The target is the ribonuclease VapC21 from Mycobacterium tuberculosis.

Target sequence: MTTRYLLDKSAAYRAHLPAVRHRLEPLMERGLLARCGITDLEFGVSARSREDHRTLGTYRRDALEYVNTPDTVWVRAWEIQEALTDKGFHRSVKIPDLIIAAVAEHHGIPVMHYDQDFERIAAITRQPVEWVVAPGTA

Starting antibody Fv, numbered sequentially along each chain: VH: QVQLQQWGAGLLKPSETLSLTCAVYGGLDELYLWSWIRQPPGKGLEWIGEIDHDGNPNYNPSLKSRVTMSVDTSKNQFSLKVSSVTAADTAVYFCARKFALFRPFNVWGKGTTVTVSS VL: QSVLTQPPSASGTPGQRVSISCSGSSSKLEKASVWWYQQLPGTAPKLLIFFNTLRPSGVPDRFSGSKSGTSASLAISGLRSEDEADYYCAAYVSDTKPWVFGTGTKVTVL

All structures and binding effects described here are computed predictions, and none has been measured in a laboratory.

## Round 1: VH L101D

VH Leu101, in CDR-H3, rests against the target's Ala15, Leu24 and Met28. In the prediction, L101D renders the binder far less sticky toward the target than the starting design, which remains the current lead.

The variant has no reliable bound structure, so its contacts are unknown. The likely problem is that aspartate must shed water to enter this greasy patch and gets little in return.

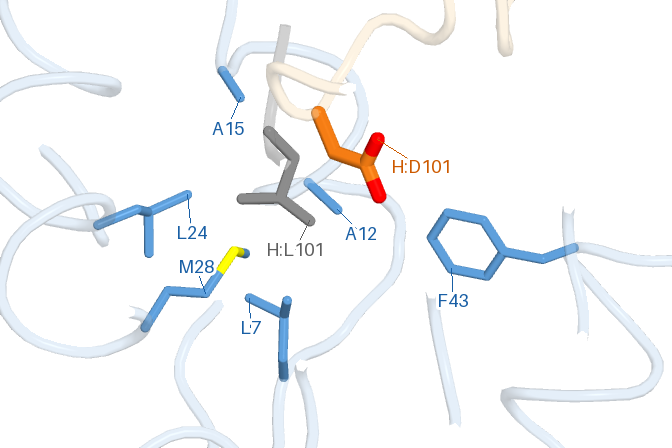
VH L101D among target residues including Ala15, Leu24 and Met28, with the old side chain gray, the new one orange and the target's residues blue. Throughout, dashed lines are the polar contacts of just the one model drawn; a bond that most other predictions lack is treated as absent in the text.

## Round 2: VH A100P and F102Y

In the same loop, VH Ala100 touches target Ala15 and His16, while VH Phe102 nestles among target Met28, Phe43, Tyr59, Arg60 and Ala63. It is the A100P/F102Y variant that is assessed here, and its predicted binding is much weaker than that of the current lead.

No trustworthy pose emerges. Proline may distort the loop, or tyrosine's hydroxyl may fit poorly in a largely nonpolar pocket, but the two effects cannot be separated.

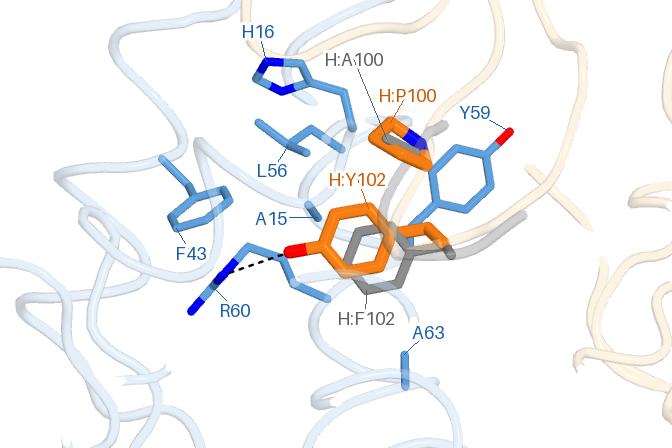
VH A100P and F102Y, with target Ala15, His16, Phe43, Tyr59 and Arg60.

## Round 3: VH L33A and VL F51Y

VH Leu33, in CDR-H1, lies against target His16, and VL Phe51, in CDR-L2, against target Met28 and Glu29. A note on L33A with F51Y: computed binding goes down sharply.

Where this variant sits is uncertain. Alanine probably leaves the target's histidine less covered, and tyrosine adds a polar group near its methionine. Either could account for the loss.

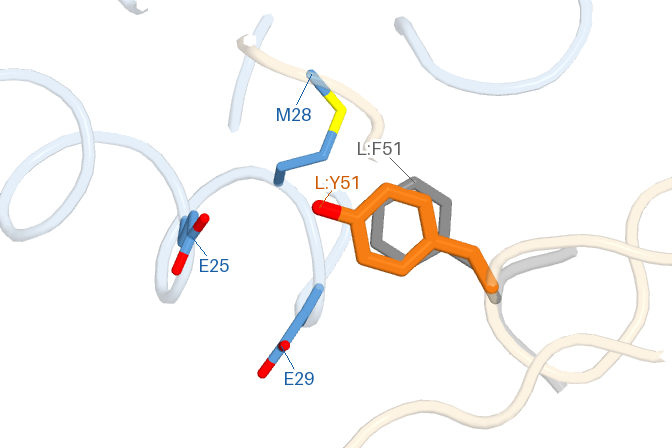
VL F51Y laid onto the earlier design's pose, beside target Glu25, Met28 and Glu29.

## Round 4: VH F102N and VL F50N

VH Phe102 shares target Tyr59 with VL Phe50, a framework residue that also touches target Asp62. The model's output for F102N with F50N is severely impaired binding.

The new contacts cannot be placed with confidence. Asparagine is smaller and more polar than phenylalanine, so the pair plausibly strips away much of the packing around target Tyr59.

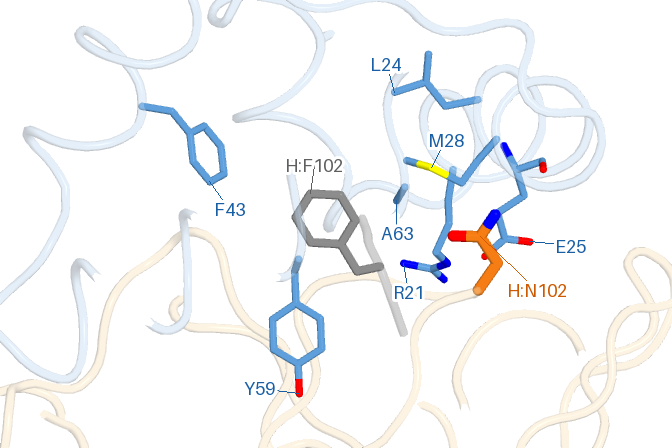
VH F102N laid onto the earlier design's pose, with target Met28, Phe43, Tyr59 and Ala63.

## Round 5: VH G27A and L31V

In CDR-H1, VH Gly27 has no consistent contact with the target, whereas VH Leu31 leans on target Tyr13 and Phe43. In summary, G27A with L31V is a predicted setback, though a milder one than those before it.

The bound arrangement is again unclear. Valine is hydrophobic but may be too short to reach the aromatic rings, and replacing glycine could restrict the loop's shape.

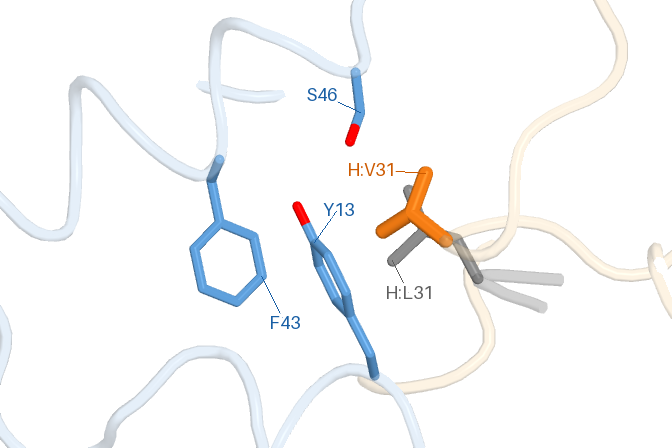
VH L31V near target Tyr13, Phe43 and Ser46.

## Round 6: VH R103Q

VH Arg103, in CDR-H3, lies along target Glu25 and forms salt bridges with it and with Glu29. It seems from the prediction that the R103Q variant binds about as strongly as the current lead, and the substitution is not kept.

The glutamine only brushes target Ala15 and Arg21. Elsewhere, VL Pro56 picks up target Tyr59 and VL Tyr92 picks up target Arg21. These gains may offset the loss, or the salt bridges may be worth little, as is common when water can reach them.

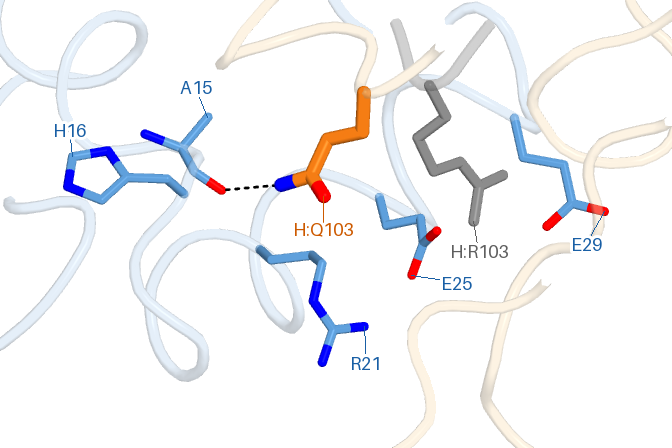
VH R103Q with target Ala15, Arg21, Glu25 and Glu29.

## Round 7: VH Y32L

VH Tyr32, in CDR-H1, just grazes target Asp52. In this round, Y32L is predicted to make the binder much less sticky toward the target.

The variant settles into no dependable pose, and so faint an original contact does not explain so large a drop. The tyrosine ring may help hold the binder's own loops in shape.

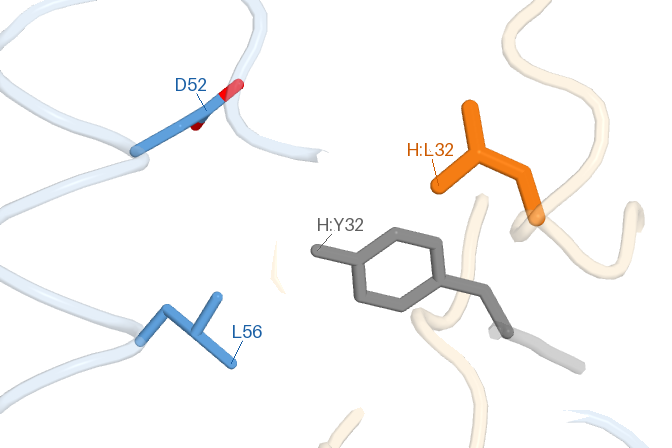
VH Y32L beside target Asp52 and Leu56.

## Round 8: VH Y32R and E50R

VH Tyr32 skims target Asp52, and VH Glu50, in CDR-H2, is in similarly light contact with target Arg21. The variant assessed here carries Y32R and E50R, and its modelled binding is far weaker than the current lead's.

An arginine could in principle pair with the target's aspartate, but there is no reliable structure to show it. Losing the tyrosine may again be costly, and VH Arg50 may repel target Arg21.

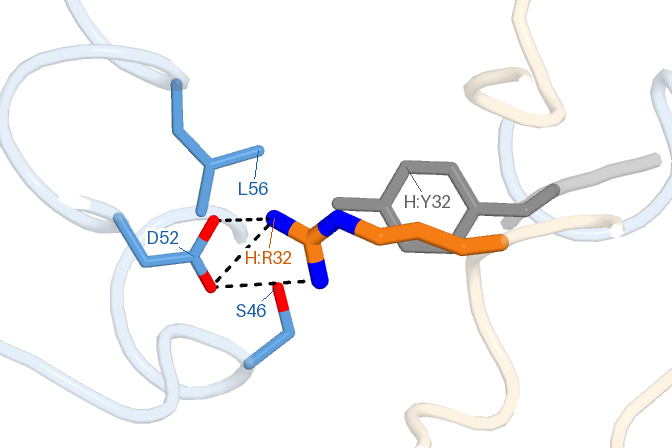
VH Y32R with target Ser46, Asp52 and Leu56.

## Round 9: VH L31E and N106D

VH Leu31 sits against target Tyr13 and Phe43, while VH Asn106, in CDR-H3, scarcely reaches target Thr55 and Tyr59. The note on L31E with N106D is that predicted binding falls steeply.

The complex is too uncertain to read contacts from. A charged glutamate is probably a poor match for the aromatic patch, although the new aspartate may contribute too.

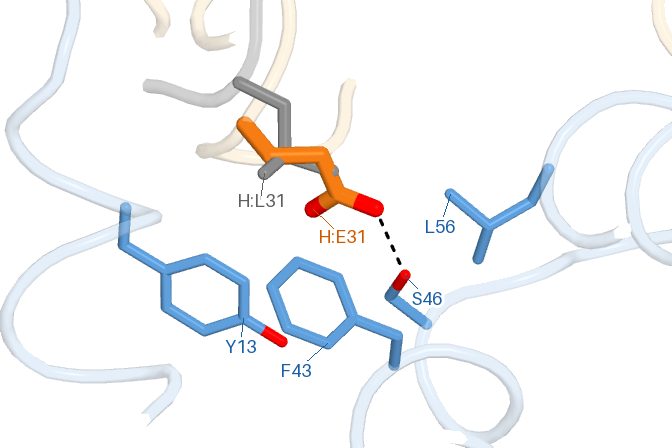
VH L31E with target Tyr13, Phe43, Ser46 and Leu56.

## Round 10: VH L31T and R97Y

This round changes VH Leu31, on the same aromatic patch, along with VH Arg97, which forms a salt bridge from CDR-H3 to target Asp52. For L31T with R97Y, the model reports greatly impaired binding.

No convincing pose results. Tyrosine cannot replace the positive charge, and threonine is shorter and more polar than leucine. Every replacement of VH Leu31 so far fits a need for hydrophobic reach, but each comes with a second substitution.

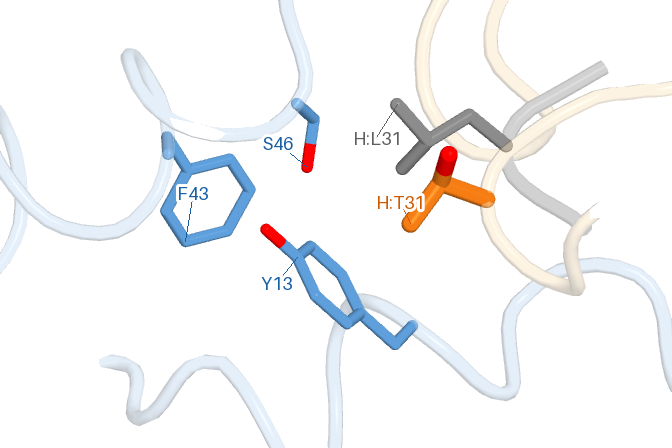
VH L31T near target Tyr13, Phe43 and Ser46.

## Round 11: VL N52S

VL Asn52, in CDR-L2, makes no lasting contact with the target. The summary for N52S is a large predicted improvement, and this variant replaces the starting design as the current lead.

VL Ser52 sits against target Glu29 and hydrogen-bonds to it. Nearby, VL Ser33 and Trp35 gain contact with target Glu25, with Ser33 adding a backbone hydrogen bond. Some packing is lost: VH Leu101 with target Leu24, VH Arg103 with target Glu25, and VL Leu54 with target Asp62. The smaller serine probably lets VL settle closer to this acidic helix, where its hydroxyl suits a carboxylate.

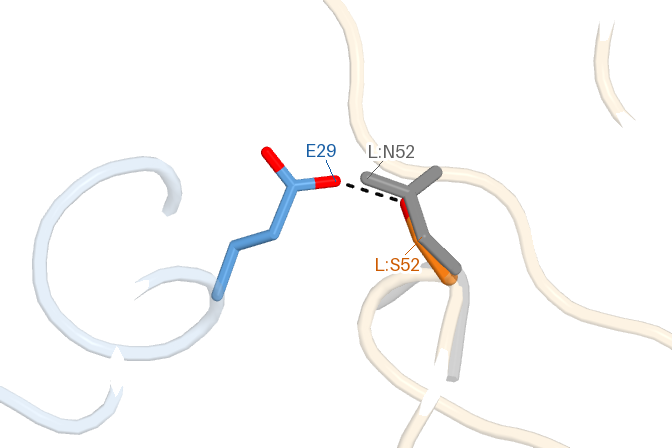
VL N52S beside target Glu29, with the old binder laid onto the new pose.

## Round 12: VH F99V and A100I

In the current lead's CDR-H3, VH Phe99 touches target Leu56, and VH Ala100 touches target Ala15 and His16. The F99V/A100I variant seems, by computation, to bind more strongly. It becomes the current lead, with VL N52S retained.

VH Val99 has no steady partner on the target, but VH Ile100 keeps alanine's contacts and extends to target Tyr13. VH Leu31 now reaches target Leu56, and VH Asp29 hydrogen-bonds to target Ser46. In exchange, backbone hydrogen bonds from VH Gly26 to target Arg48 and from VH Glu30 to target His16 disappear, as does the contact of VH His53 with that histidine. Isoleucine may fill spare room while valine makes way for CDR-H1, though neither is tested alone.

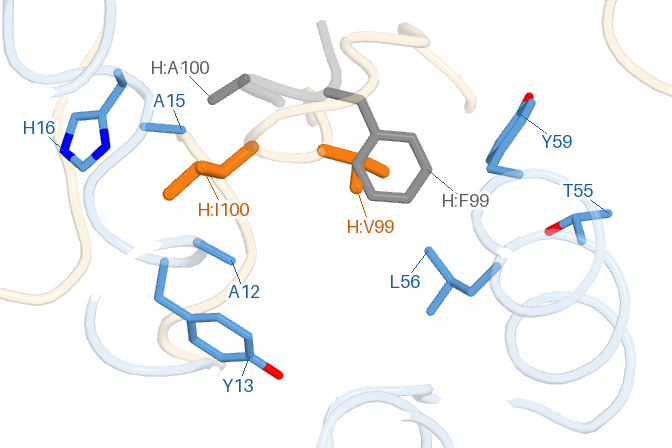
VH F99V and A100I, with target Tyr13, Ala15, His16 and Leu56.

## Round 13: VH L28F and VL S94H

VH Leu28, in CDR-H1, lightly touches target Arg48, and VL Ser94, in CDR-L3, has a backbone hydrogen bond with target Arg21. Together, L28F and S94H are predicted to leave the binder far less sticky than the current lead.

VH Phe28 makes a backbone hydrogen bond with target Arg48, while VL His94 loses hold of the target. Gains elsewhere include a salt bridge from VH Glu30 to target Lys9. However, VH Asp52 loses its hydrogen bond to target His16, and VL Phe50 and Phe51 part from target Ala63 and Glu25, respectively. This suggests that the binder shifts at the expense of VL's grip.

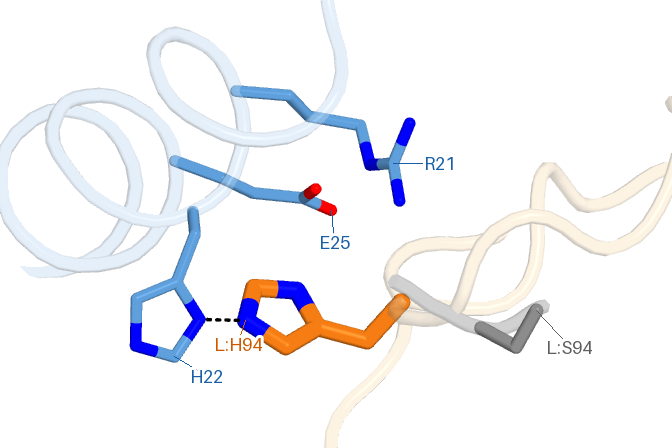
VL S94H with target Arg21, His22 and Glu25.

## Round 14: VL S94H

Here only VL Ser94, the partner of target Arg21, changes. It is S94H alone that is assessed, and its computed binding is much weaker than that of the current lead.

VL His94 merely grazes target Arg21, without the hydrogen bond. VH Arg103 ends up near that same arginine, bringing like charges together. VH Tyr32 and Asn106 gain contacts with target Asp52 and Tyr59, but VH Val2 leaves target Arg48 and VH Asp29 leaves target Ser46. Histidine is thus enough for a large predicted loss without VH L28F, perhaps because its bulk displaces the loop.

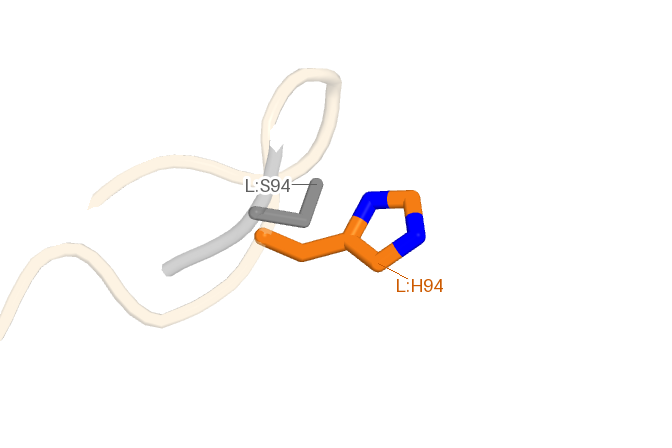
VL S94H, with no target residue close enough to be drawn.

## What the predictions favor

The best design carries VL N52S, VH F99V and VH A100I. It has a confidently modelled interface and is predicted to bind far better than the starting design.

Final sequence: VH: QVQLQQWGAGLLKPSETLSLTCAVYGGLDELYLWSWIRQPPGKGLEWIGEIDHDGNPNYNPSLKSRVTMSVDTSKNQFSLKVSSVTAADTAVYFCARKVILFRPFNVWGKGTTVTVSS VL: QSVLTQPPSASGTPGQRVSISCSGSSSKLEKASVWWYQQLPGTAPKLLIFFSTLRPSGVPDRFSGSKSGTSASLAISGLRSEDEADYYCAAYVSDTKPWVFGTGTKVTVL

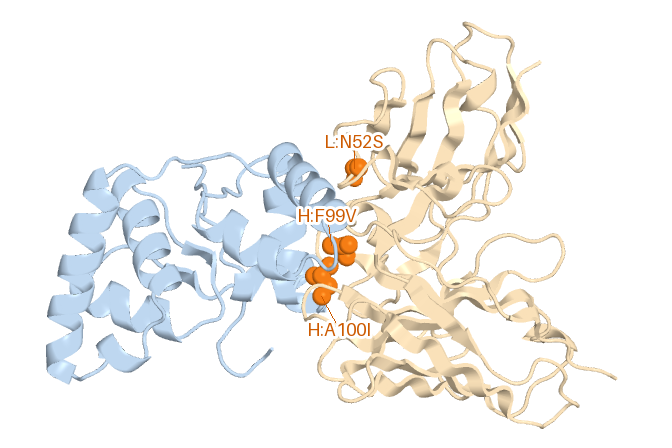
The final complex, with the target pale blue, the binder pale orange and the side chains of VL N52S, VH F99V and VH A100I as orange spheres.

The predictions favor a hydrophobic center. VH Leu31 and Ile100 cover the area around target Tyr13, and VH Leu101 meets target Ala15 and Met28, so sizeable aliphatic side chains suit these positions. The rings of VH Phe102 and VL Phe50 meet target Tyr59, while VH Leu33 covers target His16 and VL Phe51 covers target Met28. Of these, only VH Leu101 is tested alone, so the case for the others is less direct.

Around that center, they favor small polar residues that allow close hydrogen bonding: VL Ser52 and Ser33 facing target Glu29 and Glu25, and VL Ser94 facing target Arg21. They also favor keeping VH Tyr32, which in the final model hydrogen-bonds to the backbone of target Ser46. Salt bridges persist from VH Asp29 to target Arg48 and from VH Arg97 to target Asp52, whereas the charge on VH Arg103 appears dispensable in the starting design.

The clearest things to avoid are aspartate at VH 101, leucine at VH 32 and histidine at VL 94. The paired substitutions also argue, less firmly, against shortening VH Leu31 or making the hydrophobic center more polar.